# Side-chain changes in a nanobody directed at a hemerythrin-like protein

The target is a hemerythrin-like domain-containing protein from Bacillus.

Target sequence: MKALDEEDLQVIREYAALLQTMDEAFHYLVESISESEKLTGDRILGDIFAVFQQILTAHGVLEQTLEDDSELKQVLDQFGEVLEHSFKFNGKLNDYEFKQIFVQETFAPAFLEWSRAMQVILKRYIAH

Starting nanobody, numbered sequentially along the chain: EVQLVESGGGLVQAGGSLRLSCVASGIIVIDHIMAWYRQPPGNERDWVATIYKDLILYADSVKGRFTVSRDNAKNTLYLQMNSLEPEDTATYYCWDRKNKIWGQGTLVTVSS

Computed backbone of the complex, before any changes:
Amino acid sequence: MKALDEEDLQVIREYAALLQTMDEAFHYLVESISESEKLTGDRILGDIFAVFQQILTAHGVLEQTLEDDSELKQVLDQFGEVLEHSFKFNGKLNDYEFKQIFVQETFAPAFLEWSRAMQVILKRYIAH
Amino acid sequence: EVQLVESGGGLVQAGGSLRLSCVASGIIVIDHIMAWYRQPPGNERDWVATIYKDLILYADSVKGRFTVSRDNAKNTLYLQMNSLEPEDTATYYCWDRKNKIWGQGTLVTVSS
Repeated sequence: MKALDEEDLQVIREYAALLQTMDEAFHYLVESISESEKLTGDRILGDIFAVFQQILTAHGVLEQTLEDDSELKQVLDQFGEVLEHSFKFNGKLNDYEFKQIFVQETFAPAFLEWSRAMQVILKRYIAH
Repeated sequence: EVQLVESGGGLVQAGGSLRLSCVASGIIVIDHIMAWYRQPPGNERDWVATIYKDLILYADSVKGRFTVSRDNAKNTLYLQMNSLEPEDTATYYCWDRKNKIWGQGTLVTVSS
């Protein structure tokens, strides 16, 4: 692996913190959508979608910074599958039953599993 | 004001090709997550493809047949559709995720 300076490590730390915030957001989304509070669930979902662009921007930076870490690149690319779920969901915004089931059984689990895998890899850089 | 204007739809025989355009104003398309959707007659809108910078994603039903591209100088997205099937008949929409703006759509009819 190439040697990283402190600026590189700070980018990685900020990305890891963002993932943790998103894990919390998905947990709240699952709770909100299961309790049938349309406005709360829709607001949380909107916030999650806004952060996806930040995640994709960070992935571009991480791919350049950590270009010789092939395992990291594989897991970064797997975020595409999480993102695909969000686009399939968007076309069905008026179907609240589909929205609830899809979030609980597909979307949130996909993000949380990906995020867990990503955070395991990030520990190689920001352990302890 | 953000506007998305699709064009290039029409009637085509099965196995044929069409290229759709989405001309954007009020945004710079490379800076936004942009997508193509389609709505078959009597059905809900289905996701087709997404483009953001170098990231391009396709729905399984169109992989290998459809290609998304972008012309930054013209601020335009394209959807090249090859090997068209009757099941591809739909109104095709361009979408900007950030502003939640749809175009008015362009109708594609694939006849057998």

All structures here are computed, and the effects on binding are estimates that no experiment has tested.

## 1. Ile33→Leu/Tyr58→Gly/Arg97→Gly

In the binder, Ile33 of CDR1 rests against target Gln53, Leu56 and Phe87, and Tyr58 of CDR2 grazes target Glu84. Arg97 of CDR3 lies against target Phe49 and Phe87 and hydrogen-bonds to Ser86.

Judged against the starting design, the variant's predicted hold is far looser. No reliable complex emerges, perhaps because two glycines remove side-chain support and add flexibility. The starting design remains the best design so far.

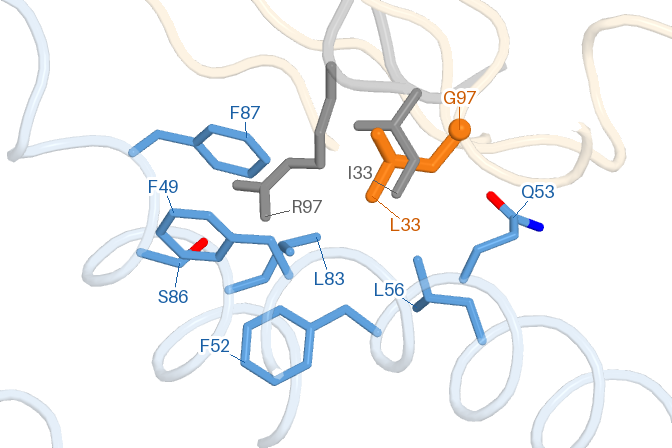
Ile33→Leu and Arg97→Gly near target Phe49, Leu56 and Phe87, with old side chains gray, new ones orange and target residues blue. Only one of the repeated predictions is pictured each time, with dashes for its possible hydrogen bonds; the text follows the consensus of the predictions, so the two can differ.

## 2. Ile33→Val/Tyr52→Phe/Arg97→Lys

Ile33 and Arg97 both touch target Phe87, while Tyr52 of CDR2 contacts target Gln53 and Leu56 and hydrogen-bonds to Thr57.

These changes produce much weaker predicted binding and are dropped. The binder's placement becomes uncertain. Each change is conservative, but trimming three contact residues together may cost too much.

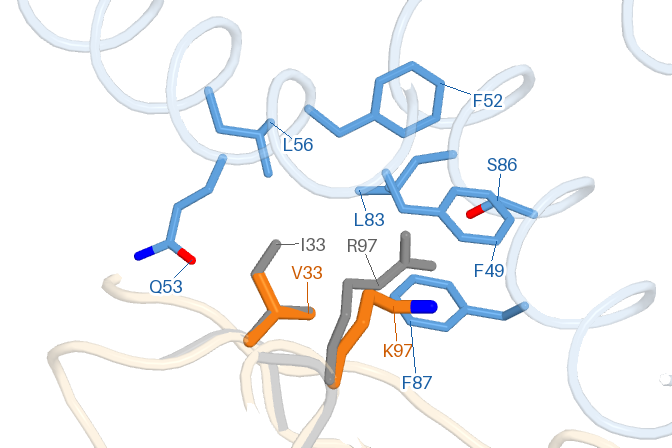
Arg97→Lys and Ile33→Val, laid onto the earlier pose, near target Phe49, Ser86 and Phe87.

## 3. Thr50→Asn/Tyr52→Arg

In CDR2, Thr50 touches target Phe87, and the ring of Tyr52 lies against target Leu56.

The computed verdict is strongly unfavorable, and neither change is kept. No dependable binding geometry is found; an amide and a positive charge plausibly make poor partners for these hydrophobic residues.

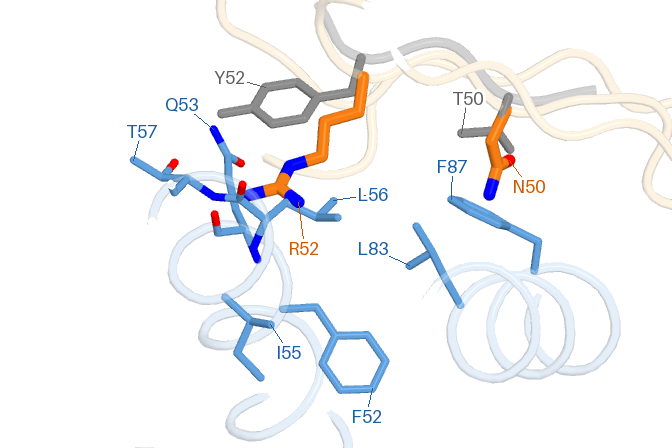
Tyr52→Arg and Thr50→Asn, laid onto the earlier pose, near target Leu56, Thr57 and Phe87.

## 4. Tyr52→Ile/Tyr58→Phe/Arg97→Tyr

Tyr52 and Arg97 hydrogen-bond to target Thr57 and Ser86, respectively, while Tyr58 only brushes target Glu84.

Together the changes sharply reduce modelled binding and are discarded. The complex is poorly defined. A rigid ring at binder position 97 may crowd the target's phenylalanines, although the other changes could equally be responsible.

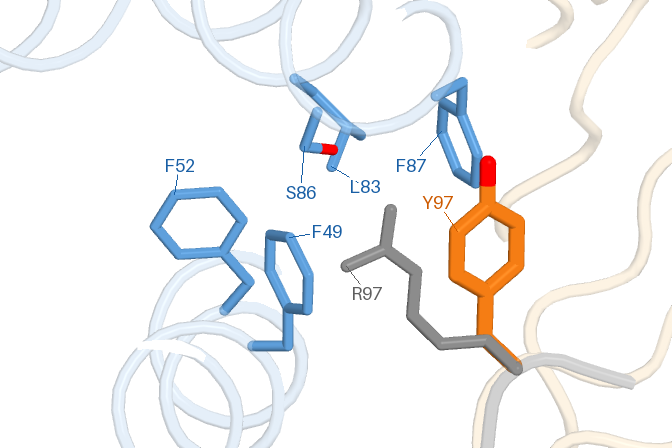
Arg97→Tyr, laid onto the earlier pose, near target Phe49, Ser86 and Phe87.

## 5. Ile30→Glu/Asp54→Ser

Neither Ile30 of CDR1 nor Asp54 of CDR2 makes a persistent contact with the target.

Swapping in this pair is expected to leave a much weaker binder, so it is set aside. No trustworthy arrangement results. The contacts do not explain this, though altered loop shape is a possibility.

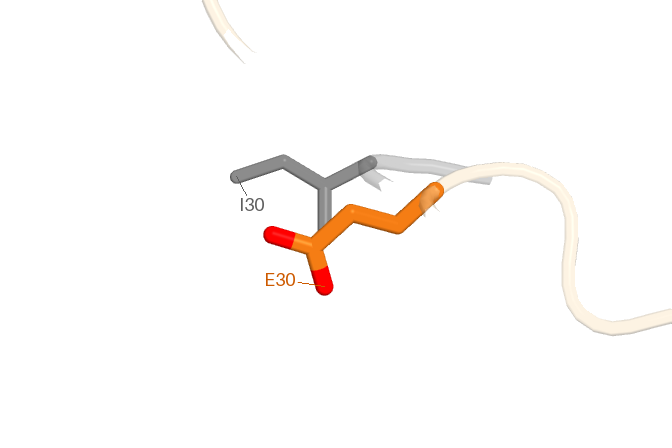
Ile30→Glu, with no target residue close enough to be drawn.

## 6. Tyr52→Met/Leu57→Lys

Tyr52 meets target Gln53, Leu56 and Thr57, and Leu57, also in CDR2, lies across target Gly80, Leu83 and Glu84.

The pair seems to hurt predicted binding severely and is not retained. The binder finds no clear position. Although lysine could in principle pair with target Glu84, losing both a ring and a leucine may weaken the hydrophobic contact.

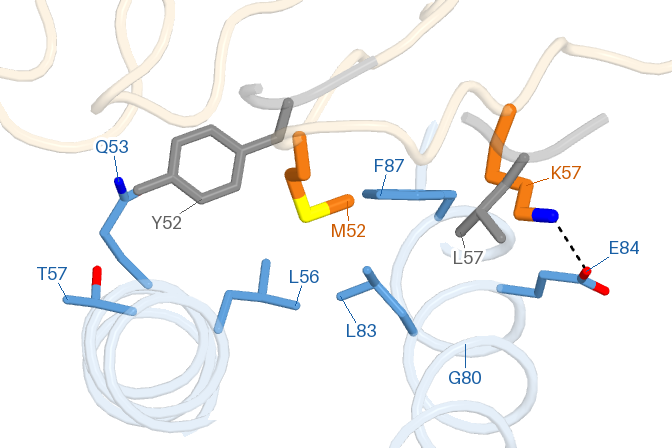
Tyr52→Met and Leu57→Lys near target Leu56, Leu83 and Glu84.

## 7. Leu55→Ile/Tyr58→Gly

Within CDR2, Leu55 rests on target Leu56, and Tyr58 lightly touches target Glu84.

Compared with the best design so far, the modelled hold is much looser, and both changes are dropped. The docking is again unreliable. Glycine at binder position 58, shared with variant 1, may loosen the strand, but it is never tested alone.

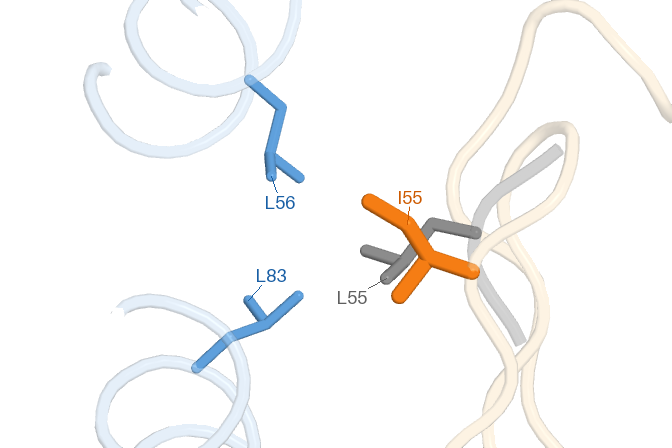
Leu55→Ile near target Leu56 and Leu83.

## 8. Arg97→Ala/Lys100→Gln

Both changes remove a positive charge from CDR3. Arg97 touches target Phe49 and Phe87 and hydrogen-bonds to Ser86, whereas Lys100 has no lasting target contact.

The result is far tighter predicted binding, and this variant becomes the best design so far. Ala97 keeps the contact with target Phe49, and Gln100 reaches target Gly46. Binder Trp95 now also meets target Phe49, Tyr37 meets target Gly91, and the Ile33 backbone hydrogen-bonds to target Gln53. The Ser86 bond disappears, as do the contacts of binder Ala35 with target Phe87 and binder Leu57 with target Glu84.

A smaller, less charged CDR3 probably settles more easily against the aromatic surface, although the two contributions cannot be separated.

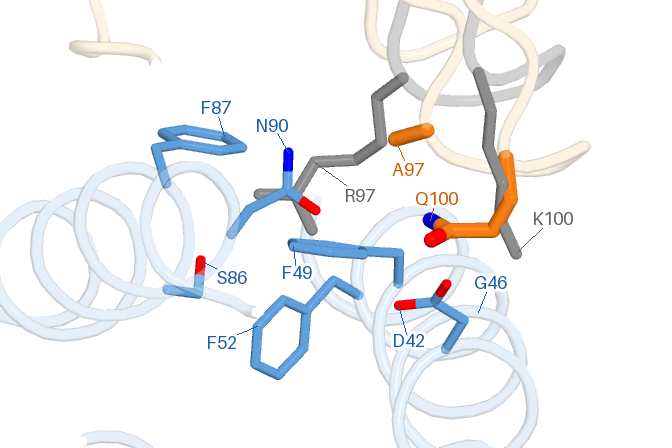
Arg97→Ala and Lys100→Gln near target Gly46, Phe49, Ser86 and Phe87.

## 9. Met34→Leu/Thr50→Ser/Tyr52→Phe

Met34 of CDR1 has no regular target contact. Thr50 touches target Phe87, and Tyr52 contacts target Gln53 and Leu56 while hydrogen-bonding to Thr57.

The predicted verdict is favorable, and all three changes join the best design so far. Leu34 likewise makes no steady contact, Ser50 still touches target Phe87, and binder Phe52 keeps the ring contacts without the hydrogen bond. Binder Ile33 gains a contact with the target's own Phe52.

Slightly smaller side chains may allow a closer fit. Tyr52→Phe also appears in variant 2, so its value may depend on the accompanying residues.

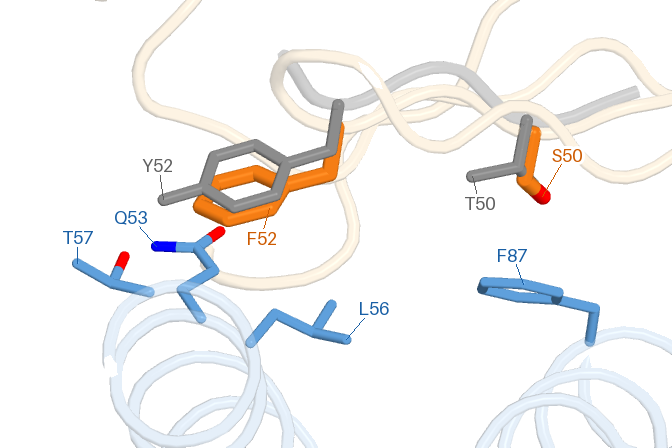
Tyr52→Phe and Thr50→Ser near target Gln53, Leu56, Thr57 and Phe87.

## 10. Ile33→Asn/Trp95→Met/Lys98→Trp

Ile33 sits among target Phe52, Gln53, Leu56 and Phe87. In CDR3, Trp95 spans target Phe49, Phe87 and Asn90, and Lys98 touches target Ala50.

These changes greatly reduce computed binding and are rejected. No convincing complex forms, plausibly because a polar side chain enters the hydrophobic center just as the large ring of Trp95 leaves it.

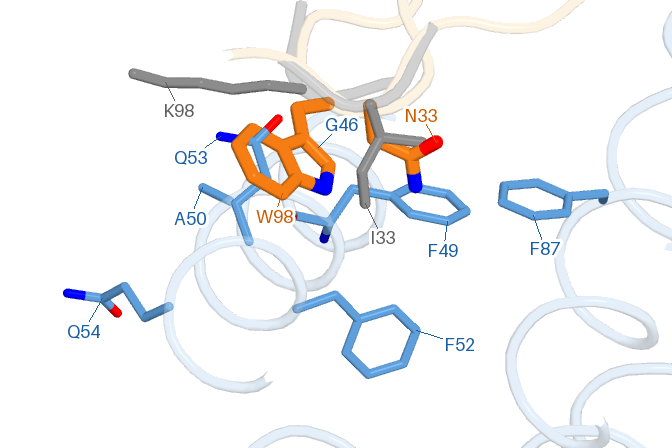
Ile33→Asn and Lys98→Trp, laid onto the earlier pose, near target Ala50, Phe52 and Phe87.

## 11. Asp31→Asn/Ser50→Thr/Lys53→Glu

The backbone of Asp31 in CDR1 hydrogen-bonds to target Gln53. In CDR2, Ser50 touches target Phe87 and Lys53 grazes target Thr57.

Swapping in these residues leaves a weaker binder in the prediction, and they are not kept. Asn31 and Thr50 preserve the old contacts, and Glu53 adds a hydrogen bond to target Thr57. The contacts therefore do not account for the decline.

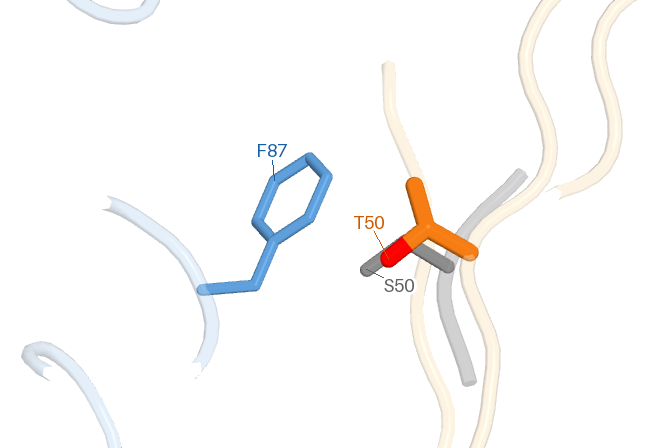
Ser50→Thr beside target Phe87.

## 12. Asp31→Pro/Phe52→Tyr/Trp95→Phe

Asp31 bonds through its backbone to target Gln53, binder Phe52 lies against target Gln53 and Leu56, and Trp95 contacts target Phe49, Phe87 and Asn90.

The combination appears to hurt modelled binding badly and is dropped. Tyr52 regains the bond to target Thr57, but Pro31 only skims target Gln53, and Phe95 retains only target Asn90. The lost backbone bond and aromatic contacts probably outweigh the restored hydroxyl.

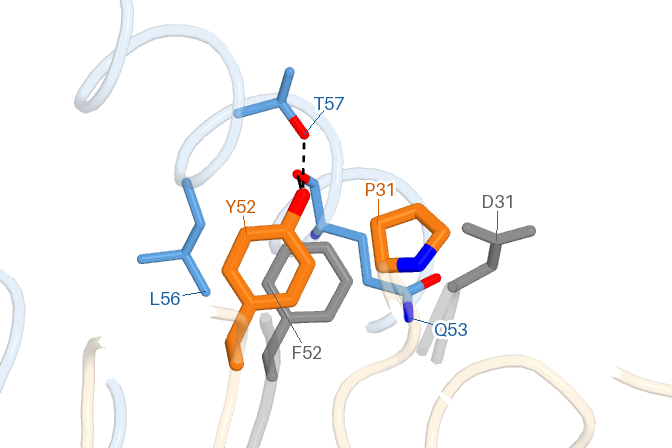
Phe52→Tyr and Asp31→Pro near target Gln53, Leu56 and Thr57.

## 13. Asp31→His/His32→Gly/Lys98→Leu

In CDR1, Asp31 hydrogen-bonds to target Gln53 and His32 brushes it. Lys98 rests on target Ala50.

Against the best design so far, the predicted hold is looser, and the changes are discarded. His31 and Leu98 keep their predecessors' contacts, but Gly32 loses touch with the target, and binder Ile33 loses its backbone bond to target Gln53. Glycine may make this stretch too flexible.

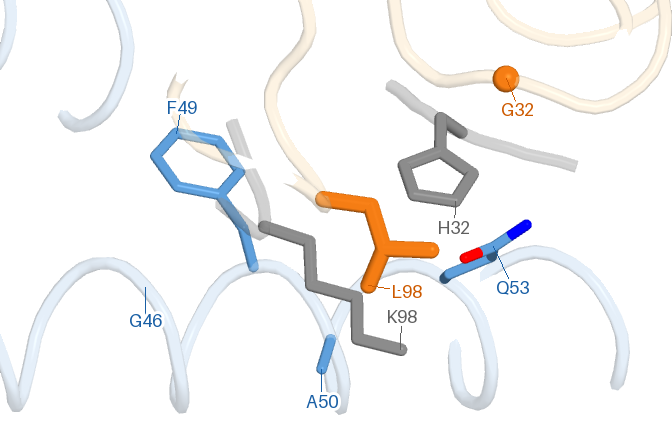
Lys98→Leu and His32→Gly near target Ala50 and Gln53.

## 14. Asp31→Thr/Ile33→Tyr

Both old residues make backbone hydrogen bonds to target Gln53, and Ile33 also nestles against target Phe52, Leu56 and Phe87.

The pair produces far weaker computed binding and is not retained. The binder adopts a different pose: Tyr33 contacts target Tyr28, Ile44 and Asp47, hydrogen-bonding to the last, while Thr31 grazes target Tyr28. Tyrosine is probably too large for the space isoleucine occupies.

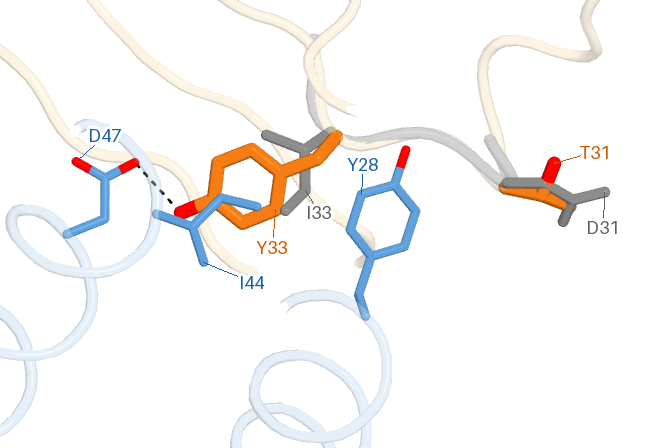
Ile33→Tyr and Asp31→Thr near target Tyr28, Ile44 and Asp47, with the old binder laid onto the new pose.

## 15. Ser50→Arg/Ala97→Gly

Ser50 touches target Phe87, and Ala97 touches target Phe49.

The modelled verdict is strongly unfavorable, so both residues stay as they were. The complex cannot be placed with confidence. Arginine may crowd target Phe87, while glycine removes the methyl group facing target Phe49.

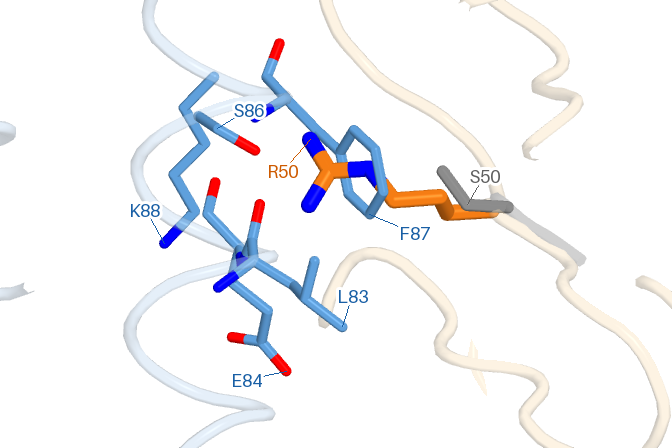
Ser50→Arg, laid onto the earlier pose, near target Glu84, Phe87 and Lys88.

## 16. His32→Asn/Phe52→Val/Trp95→Tyr

His32 skims target Gln53, binder Phe52 covers target Gln53 and Leu56, and Trp95 reaches target Phe49, Phe87 and Asn90.

These changes cut predicted binding sharply and are dropped. Asn32 still skims target Gln53, and Val52 touches target Leu56 and Phe87. Tyr95 hydrogen-bonds to target Asn90 but loses both phenylalanines. Binder Ile33 shifts toward target Phe49, giving up target Phe52, Leu56 and the Gln53 bond.

New contacts from binder Ala35 to target Phe87 and binder Lys98 to target Gln53 apparently cannot offset this rearranged core.

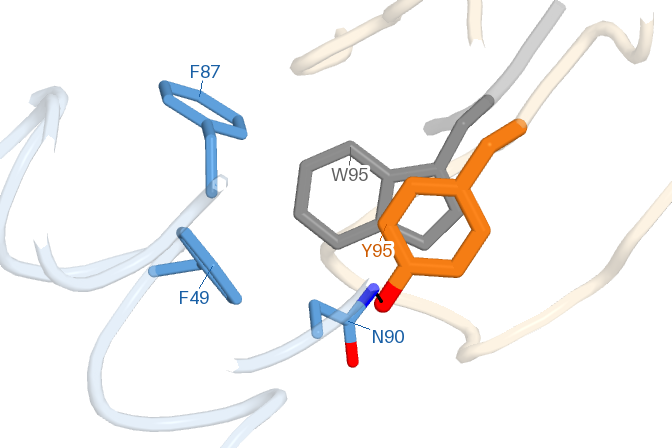
Trp95→Tyr near target Phe49, Phe87 and Asn90.

## 17. Asp31→Gln/Phe52→Leu

The Asp31 backbone and the binder's Phe52 ring both meet target Gln53, and the ring also touches target Leu56.

Swapping in the pair is predicted to leave a far weaker binder, and it is set aside. Both new residues keep these contacts, but binder Ile33 parts from target Leu56. Leucine may support the neighboring packing less well than a ring, though this hardly explains so large a decline.

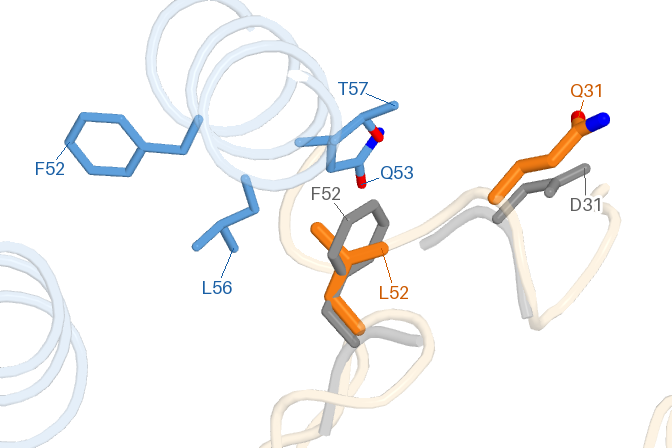
Phe52→Leu and Asp31→Gln near target Phe52, Gln53 and Leu56.

## 18. Ala97→Arg/Gln100→Lys

These changes restore the starting CDR3. Ala97 touches target Phe49, and Gln100 now only brushes target Asp42, Leu45, Gly46, Phe49 and Asn90.

The reversal seems very harmful to computed binding and is not kept. No well-defined complex remains, which supports the inference that this surface prefers the smaller, neutral pair.

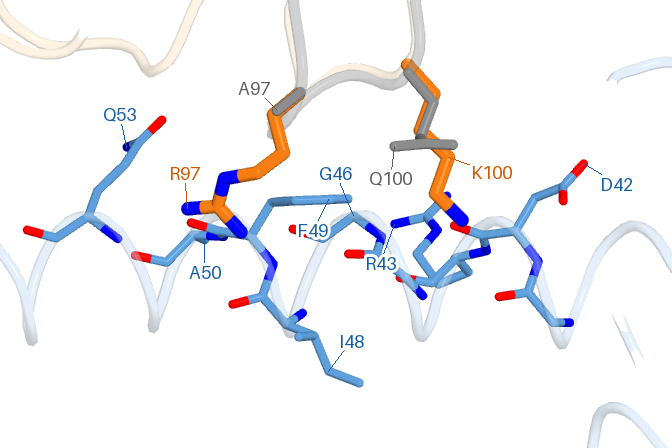
Ala97→Arg and Gln100→Lys, laid onto the earlier pose, near target Asp42, Gly46 and Phe49.

## 19. Phe52→Leu/Lys53→His/Gln100→Glu

Binder Phe52 lies against target Gln53 and Leu56, Lys53 grazes target Thr57, and Gln100 lightly touches target Asp42 and its surroundings.

Judged against the best design so far, the expected hold is far looser, and the changes are dropped. The binder's position is unresolved. Glu100 may be repelled by target Asp42, and the leucine shared with variant 17 may also contribute.

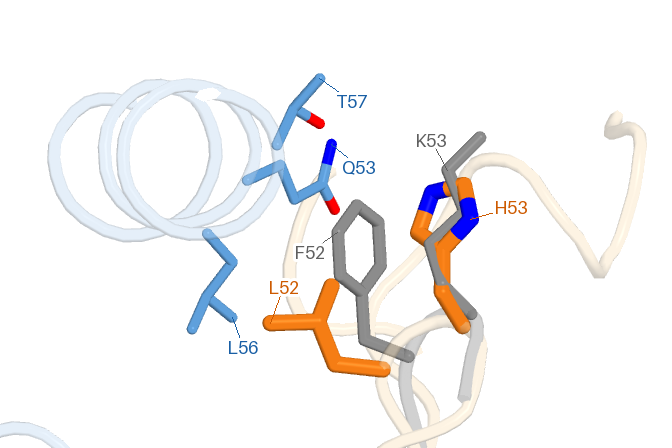
Phe52→Leu and Lys53→His, laid onto the earlier pose, near target Gln53, Leu56 and Thr57.

## The best design and the target's preferences

Variant 9 is the best overall, with a confidently modelled interface and far better predicted binding than the start. It carries Met34→Leu/Thr50→Ser/Tyr52→Phe/Arg97→Ala/Lys100→Gln.

Final sequence: EVQLVESGGGLVQAGGSLRLSCVASGIIVIDHILAWYRQPPGNERDWVASIFKDLILYADSVKGRFTVSRDNAKNTLYLQMNSLEPEDTATYYCWDAKNQIWGQGTLVTVSS

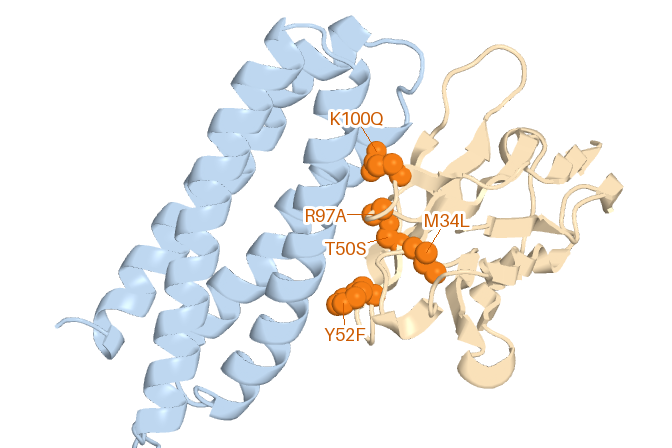
The final complex, with the target pale blue, the binder pale orange and side chains that differ from the start shown as orange spheres.

The predictions favor close hydrophobic coverage of target Phe49, Phe52, Leu56 and Phe87. The binder supplies a medium-sized aliphatic side chain in Ile33, a large ring in Trp95, an aromatic Phe52, and small residues in Ser50 and Ala97, with neutral Gln100 at the edge. Binder Leu55 and Leu57 cover target Leu56 and Leu83, and framework Trp47 lies across target Glu84, Phe87 and Lys88. Hydrogen bonds run from the backbones of binder Asp31 and Ile33 to target Gln53, and from framework Tyr37 to target Asn90 and the Phe87 backbone.

The predictions disfavor polar or bulky residues at binder position 33, smaller side chains at 95, nonaromatic residues at 52, arginine at 50, charges at 97 and 100, and new glycines in the CDRs. Because every variant combines changes, these preferences are inferences. Overall, the models favor preserving the hydrophobic core and its backbone bonds over adding hydrogen bonds at the rim.